# Mutating a minibinder against a bacterial CheW-like domain

Target, a bacterial CheW-like domain-containing protein: MEEREGRTEEKISQVVCFMFADEQYAVDITSVKEVIHARKITPVPQMPDFTLGVINIRGNIIPVFDLRKKFGLEEKAFDNETKMIVVDVDEAQICFVVDEILDNVKIPASSVAPAPSVKMRIKRECIKGIGKLEDRMIIILDLRRLNESILEDIKALSFKE

Starting minibinder: PDEELVERVRRRLARQSPELAEMFDASVEKFREQPGRFNATRFLFEAVAPDAAELFEEERRRQ

A model of the two together, with the target as the first chain:
Amino acid sequence: MEEREGRTEEKISQVVCFMFADEQYAVDITSVKEVIHARKITPVPQMPDFTLGVINIRGNIIPVFDLRKKFGLEEKAFDNETKMIVVDVDEAQICFVVDEILDNVKIPASSVAPAPSVKMRIKRECIKGIGKLEDRMIIILDLRRLNESILEDIKALSFKE
Amino acid sequence: PDEELVERVRRRLARQSPELAEMFDASVEKFREQPGRFNATRFLFEAVAPDAAELFEEERRRQ
């Protein structure tokens, strides 16, 4: 039982888990600024359909994205379980709409696998890894790559007028 | 900041939504406090009012 001196320091990622449709996703808890109930979003025209608009949180204007639309996932209307997650990424704040917040989970590095080469609904470059915890498969998002993908889509549309 | 440019962008945004114009004002204020910092929200304003790109680039050069 005691064979871990100096060779193995297992890193544990703590993540916030949430639902899109029938799949579990997560982001690193250290990136989460806050979680709020779904609220009115001020639309911004001439944006990709996954860009819902902006919200004002204590004077900070934060863009709101619907990742279900970006990745072609099943959508449902906002309800009492719908939440918005504000995250910090590369000195920016962005917000996602999620169908439901689940729990915080500690995931050992040994329980994280690379995204499989089989068809994934989410772009592989936006996936940090797959957490496998007994009966749960949790898609851990790479927020930096996700934010880059979002901005690339927005920039491509903005230059077309 | 070029106040004439800011007002032109604000007016264009206000045609879409008075709330959006108010949010633009708040974003400009925040950007002026930290002009070297990237703000993803500016790209949303640039899509509606392309002149906003000039505003943010001019402010960046001043720093």

The target site combines a hydrophobic strand surface (V54, I61, P63, F65, I94), a loop running from K40 to M47, and a helix carrying N147, L151, I154 and K155. The binder meets it mainly with helices 2 and 3.

All structures and changes in binding here are computed, and none has been checked by experiment. Each trial mutates the working design, the best binder so far.

## Trial 1: M23I and T41I

What happens with isoleucine at both positions?

Prediction: The pair is predicted to be damaging, leaving no reliable bound model. In helix 2, M23 lies against target T42, V54, I55 and I61; in helix 3, T41 hydrogen-bonds to the target's I61 backbone. Isoleucine has neither methionine's reach nor threonine's hydroxyl, so either change could matter.

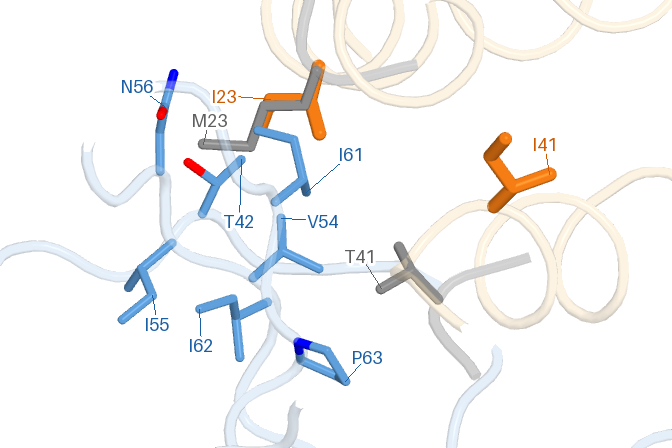
M23I and T41I near target T42, V54 and I61, with old side chains gray, new ones orange and target residues blue. Only one of the repeated predictions is pictured each time, with dashes for its possible hydrogen bonds; the description keeps to bonds found in a majority of the models.

## Trial 2: R37A and L44A

How does trimming two helix 3 side chains fare?

Prediction: It is predicted to be damaging, and the binder's placement becomes uncertain. R37 only grazes target E91, whereas L44 nestles among target V44, M47, T51 and P63. Losing leucine's hydrophobic bulk is the likelier cause.

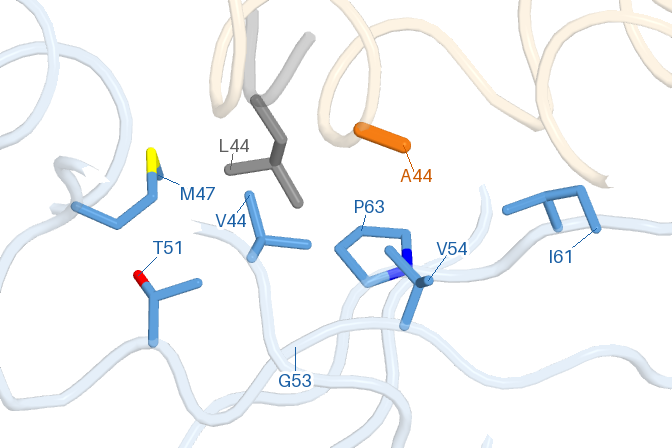
L44A beside target V44, M47, T51 and P63.

## Trial 3: L20N, R37Y, A40W and T41M

What follows from one polar substitution and three bulky residues?

Prediction: Together they are predicted to be damaging. L20, which rests on target T42, turns polar, T41 loses its hydroxyl, and tryptophan replaces an alanine skimming target P63. Without a dependable complex, these effects and that of R37Y cannot be separated.

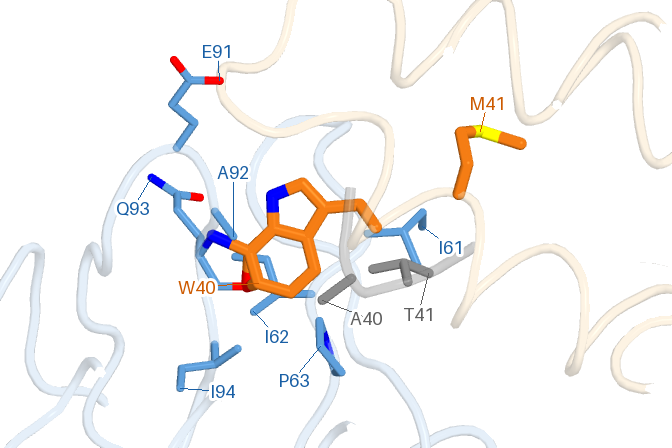
A40W and T41M near target I61, P63 and I94.

## Trial 4: D2S and L44I

What do a serine in helix 1 and an isomer of leucine do?

Prediction: The combination is predicted to be neutral, so the working design stays. Position 2 remains off the interface. I44 keeps target V44, M47 and P63 and trades T51 for V54, suggesting that this patch accepts either aliphatic shape.

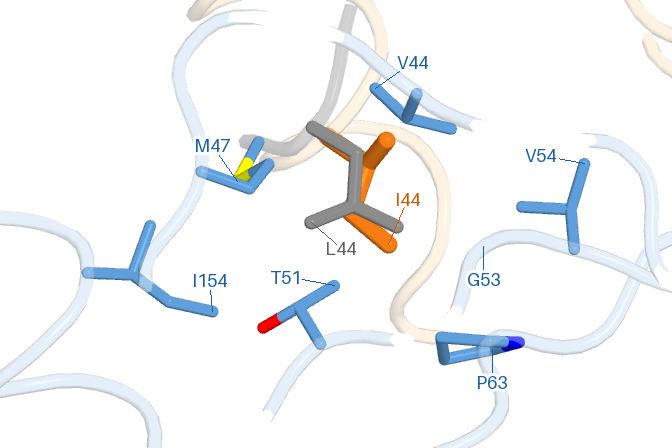
L44I among target V44, M47, V54 and P63.

## Trial 5: E19A and F38Y

What comes of removing a carboxylate and adding a hydroxyl?

Prediction: The effect is predicted to be damaging, with no trustworthy binding mode. E19 leans on target T42, and F38 brushes target E91 and A92. These modest contacts do not clearly explain the result.

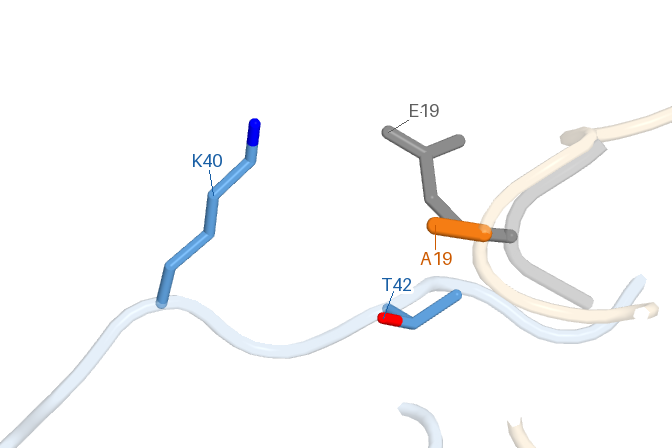
E19A beside target K40 and T42.

## Trial 6: M23N, R37E, F43D and P50E

How does a more polar, acidic binder fare?

Prediction: These mutations are predicted to be damaging, and the complex becomes uncertain. M23 loses its hydrophobic reach, as does F43, which lies along target K155. R37E may also repel target E91, while P50, in helix 4, has no lasting contact to lose.

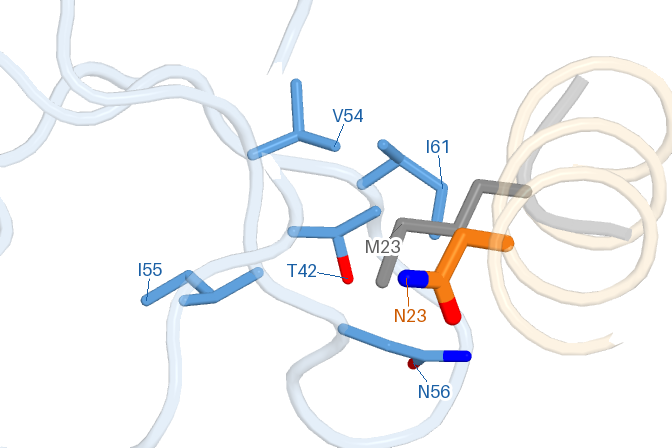
M23N near target T42, V54 and I61, with the variant overlaid on the earlier design's pose.

## Trial 7: L20N, S27M, F38Y and P50K

What is the effect of these changes across three helices?

Prediction: The set is predicted to be damaging, with no credible placement. Asparagine may cover target T42 less well than L20, and methionine could crowd target I61, which S27 just reaches. L20N and F38Y each recur from earlier setbacks, but neither is tested alone.

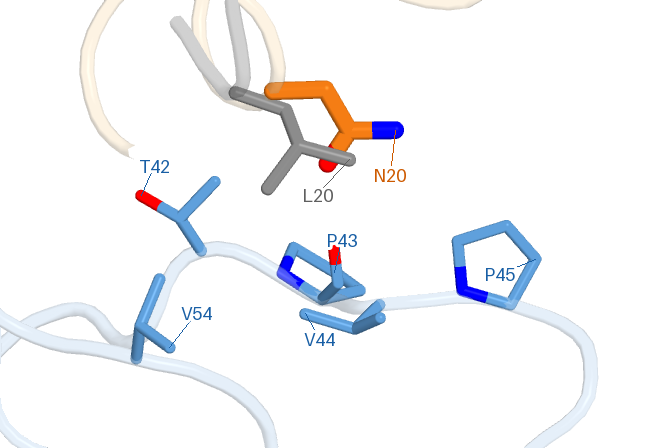
L20N near target T42, V44 and P45, with the variant overlaid on the earlier design's pose.

## Trial 8: K30Q, E33R, N39E and A40Y

What do three polar swaps and a tyrosine bring?

Prediction: This set is predicted to be strongly advantageous and becomes the working design. Where alanine skimmed target P63, Y40 spans target P63, F65, I94 and L151 and hydrogen-bonds to N147's side chain and backbone. A ring with a polar tip plausibly suits this hydrophobic pocket and its polar rim.

Q30, replacing a lysine that grazed target G59 and N60, lies against N60 and I61 and hydrogen-bonds to the I61 backbone. R33 and E39 make no lasting contacts, but the unchanged R37 gains a salt bridge to target D88 and a backbone hydrogen bond with Q93. No single mutation can take the credit.

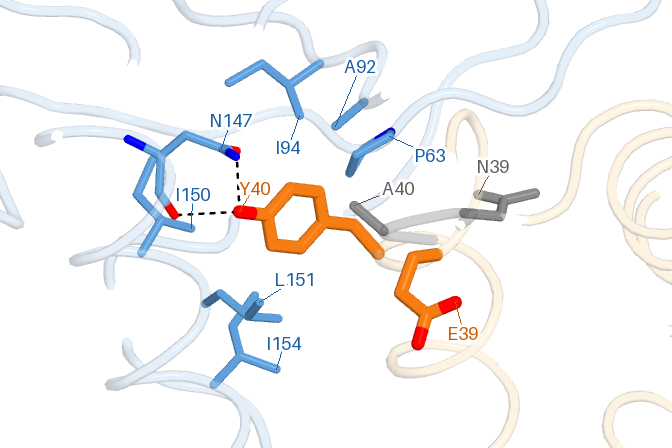
A40Y and N39E near target P63, I94, N147 and L151.

## Trial 9: E19Y, M23S, R37H and Y40V

What if four interface residues change together?

Prediction: The result is predicted to be severely damaging, with no reliable complex. Serine and valine are much shorter than M23 and Y40, probably leaving hydrophobic surface uncovered. E19's hydrogen bond to target T42 and R37's salt bridge to target D88 are also at stake.

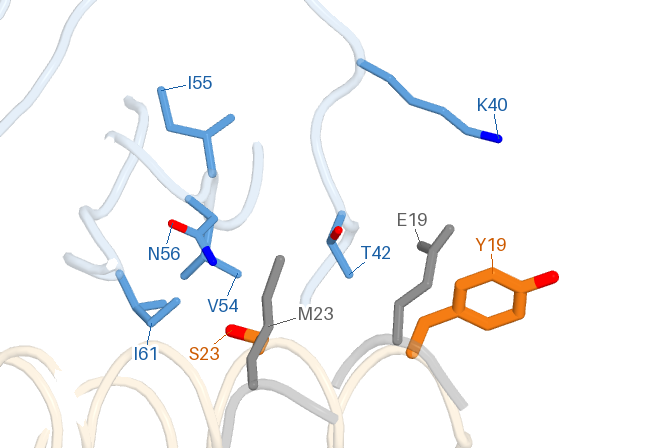
E19Y and M23S near target K40, T42 and V54, with the variant overlaid on the earlier design's pose.

## Trial 10: E19D and M23H

How do a shorter acid and an imidazole ring fare in helix 2?

Prediction: They are predicted to be severely damaging, leaving the binding mode unresolved. Both original residues touch target T42, so changing them together may unsettle that edge of the site.

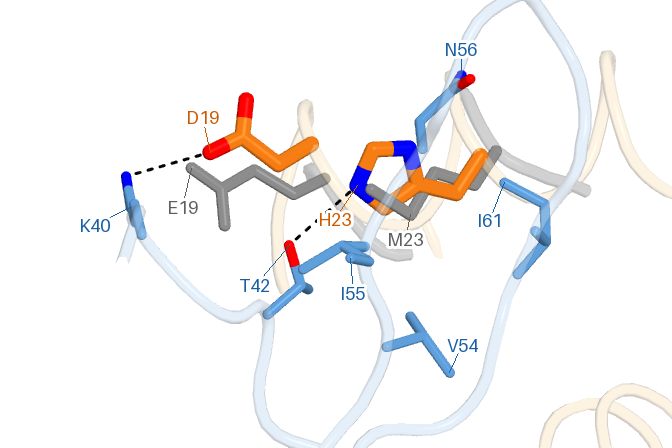
M23H and E19D near target K40, T42, V54 and I61.

## Trial 11: M23H and R37Q

What happens when that histidine accompanies a glutamine?

Prediction: This pairing is predicted to be severely damaging, with no dependable pose. Histidine is more polar and rigid than methionine against target V54 and I61, and glutamine cannot form a salt bridge with target D88. Their separate effects are unclear.

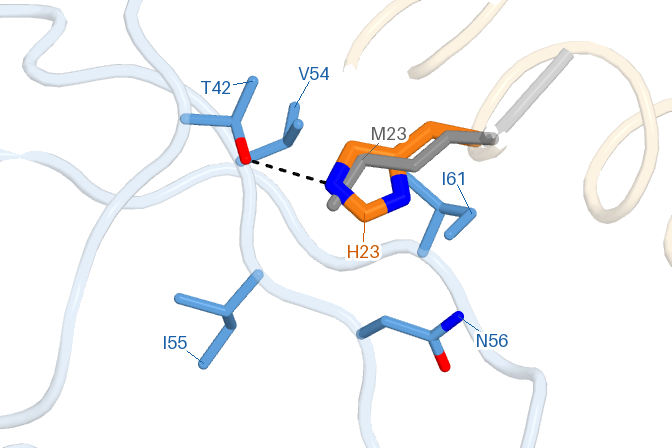
M23H beside target T42, V54 and I61.

## Trial 12: E19D and R37Q

What about the shorter acid with the glutamine?

Prediction: The two are predicted to be severely damaging. D19 trades target T42 for a salt bridge with target K40. Q37 gives up target D88 but hydrogen-bonds to the backbones of target I61 and Q93. Meanwhile, binder T41 and Y40 lose their bonds to the target backbone. New polar contacts evidently need not mean a net gain.

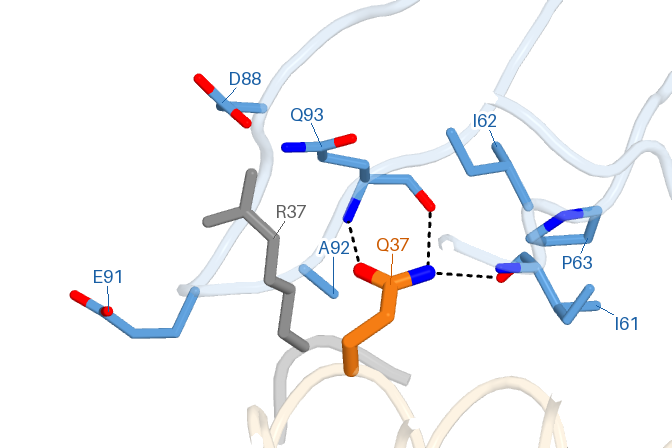
R37Q near target I61, D88, A92 and Q93.

## Trial 13: R37Q and T41L

How does the glutamine fare alongside a leucine?

Prediction: This pair is predicted to be strongly advantageous and is carried into the working design. Q37 again leaves target D88, bonds to the I61 and Q93 backbones and rests against A92 and Q93. L41 lacks threonine's hydrogen bond but stays against target I61, which binder S27 now also contacts.

Glutamine may supply the backbone bond while leucine offers a better hydrophobic partner. This variant differs from trial 12 at both 19 and 41, so leucine's contribution is not isolated.

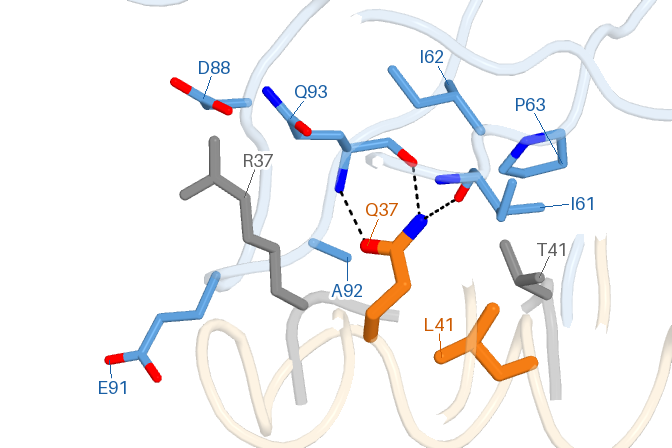
R37Q and T41L near target I61, A92 and Q93.

## Trial 14: E19D, R42K, F43Y and F45W

What do four conservative substitutions do?

Prediction: Collectively they are predicted to be severely damaging. E19 now forms a salt bridge with target K40, which D19 loses here. Y43 stays against target I154 and K155, position 42 remains out of contact, and W45 loses a light touch on target I61. Binder Q16 and S27 also lose contacts, hinting at a wider shift.

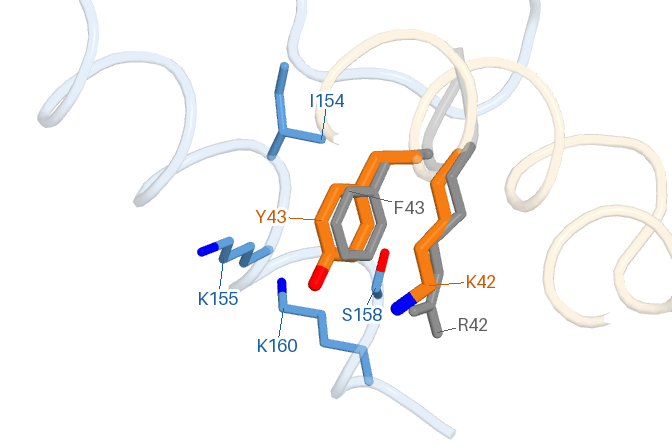
F43Y and R42K near target I154, K155 and S158.

## Trial 15: M23H and F43L

What if histidine at 23 comes with leucine at 43?

Prediction: The change is predicted to be neutral and is not kept. H23 retains target V54, N56 and I61, loses I55 and hydrogen-bonds to T42. L43 covers target I154 and K155 as phenylalanine does. Given trials 10 and 11, histidine's fit seems to depend on the rest of the binder.

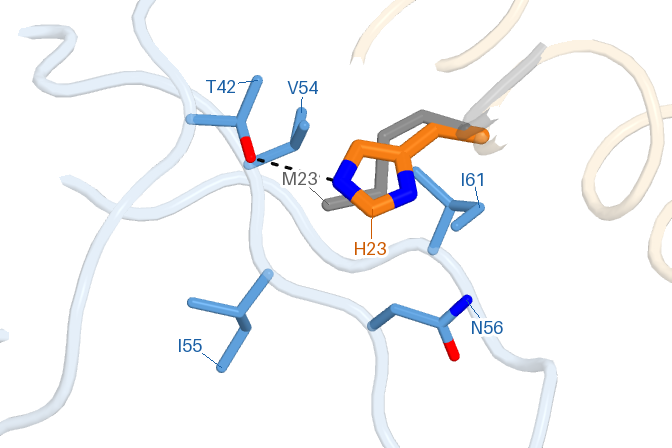
M23H against target T42, V54, N56 and I61.

## Trial 16: R33S and Y40V

What follows from shortening these two side chains?

Prediction: Doing so is predicted to be severely damaging. R33 now hydrogen-bonds to target N60 and the G59 backbone, and serine reaches neither. V40 keeps only target P63 and A92, losing F65, I94 and the target helix. The vacated pocket is a likely cause, though both mutations remove contacts.

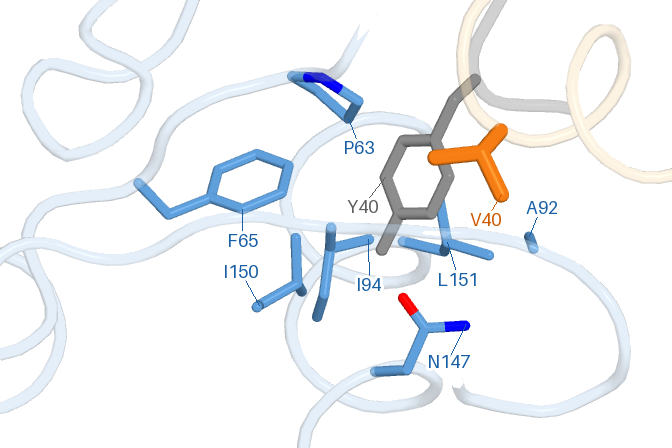
Y40V near target P63, F65, I94 and N147.

## Trial 17: E39W and R42Q

How does replacing two charged residues in helix 3 fare?

Prediction: It is predicted to be severely damaging. In the working design, E39 lies against target L151 and forms a salt bridge with target K155; tryptophan holds neither. Position 42 is off the interface before and after, so the lost charge pair is the likelier explanation.

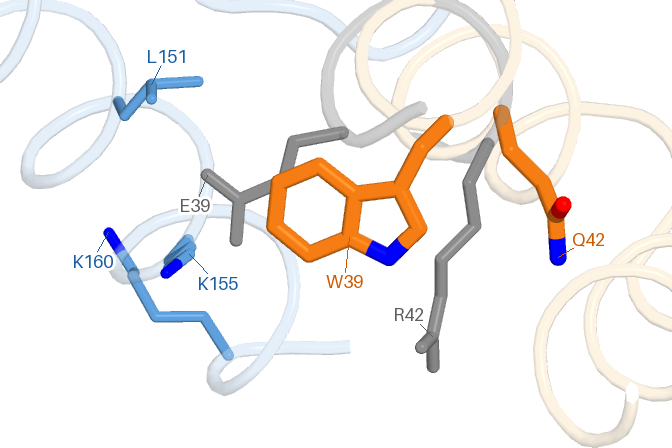
E39W and R42Q near target L151, K155 and K160.

## The final design

The best design, from trial 13, carries K30Q, E33R, R37Q, N39E, A40Y and T41L. It is predicted to bind far better than the start, with a confidently modelled interface.

Final sequence: PDEELVERVRRRLARQSPELAEMFDASVEQFRRQPGQFEYLRFLFEAVAPDAAELFEEERRRQ

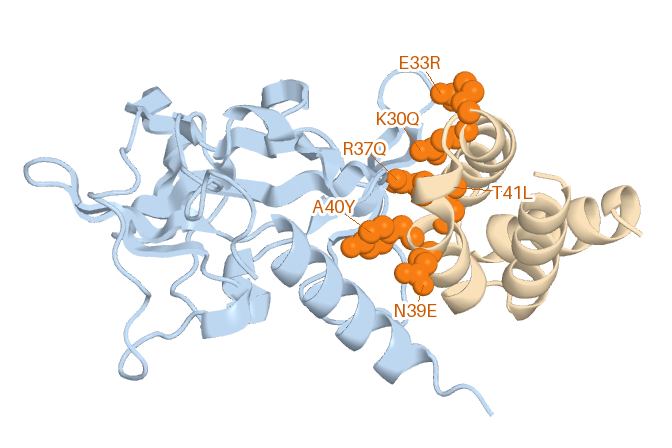
The final complex, with the target pale blue, the binder pale orange and side chains that differ from the start as orange spheres.

## What this target wants

The predictions favor a tyrosine at binder position 40, filling the pocket between target P63, F65, I94 and the helix while hydrogen-bonding to N147. Around it they favor nonpolar side chains: L20 on target T42, M23 across target V54 and I61, L41 on I61, phenylalanine or leucine at 43 against target I154 and K155, and leucine or isoleucine at 44 near target M47 and P63.

The favored polar residues are long. Binder Q30, R33 and Q37 reach exposed target backbone at G59, I61 and Q93, while binder E19 and E39 pair with target K40 and K155.

The predictions argue against small residues at 23, 40 and 44, shortening E19 or R33, and removing the acid at 39. Every trial combines mutations, so these preferences are inferences, and M23H and R37Q show how much an outcome can depend on the surrounding sequence.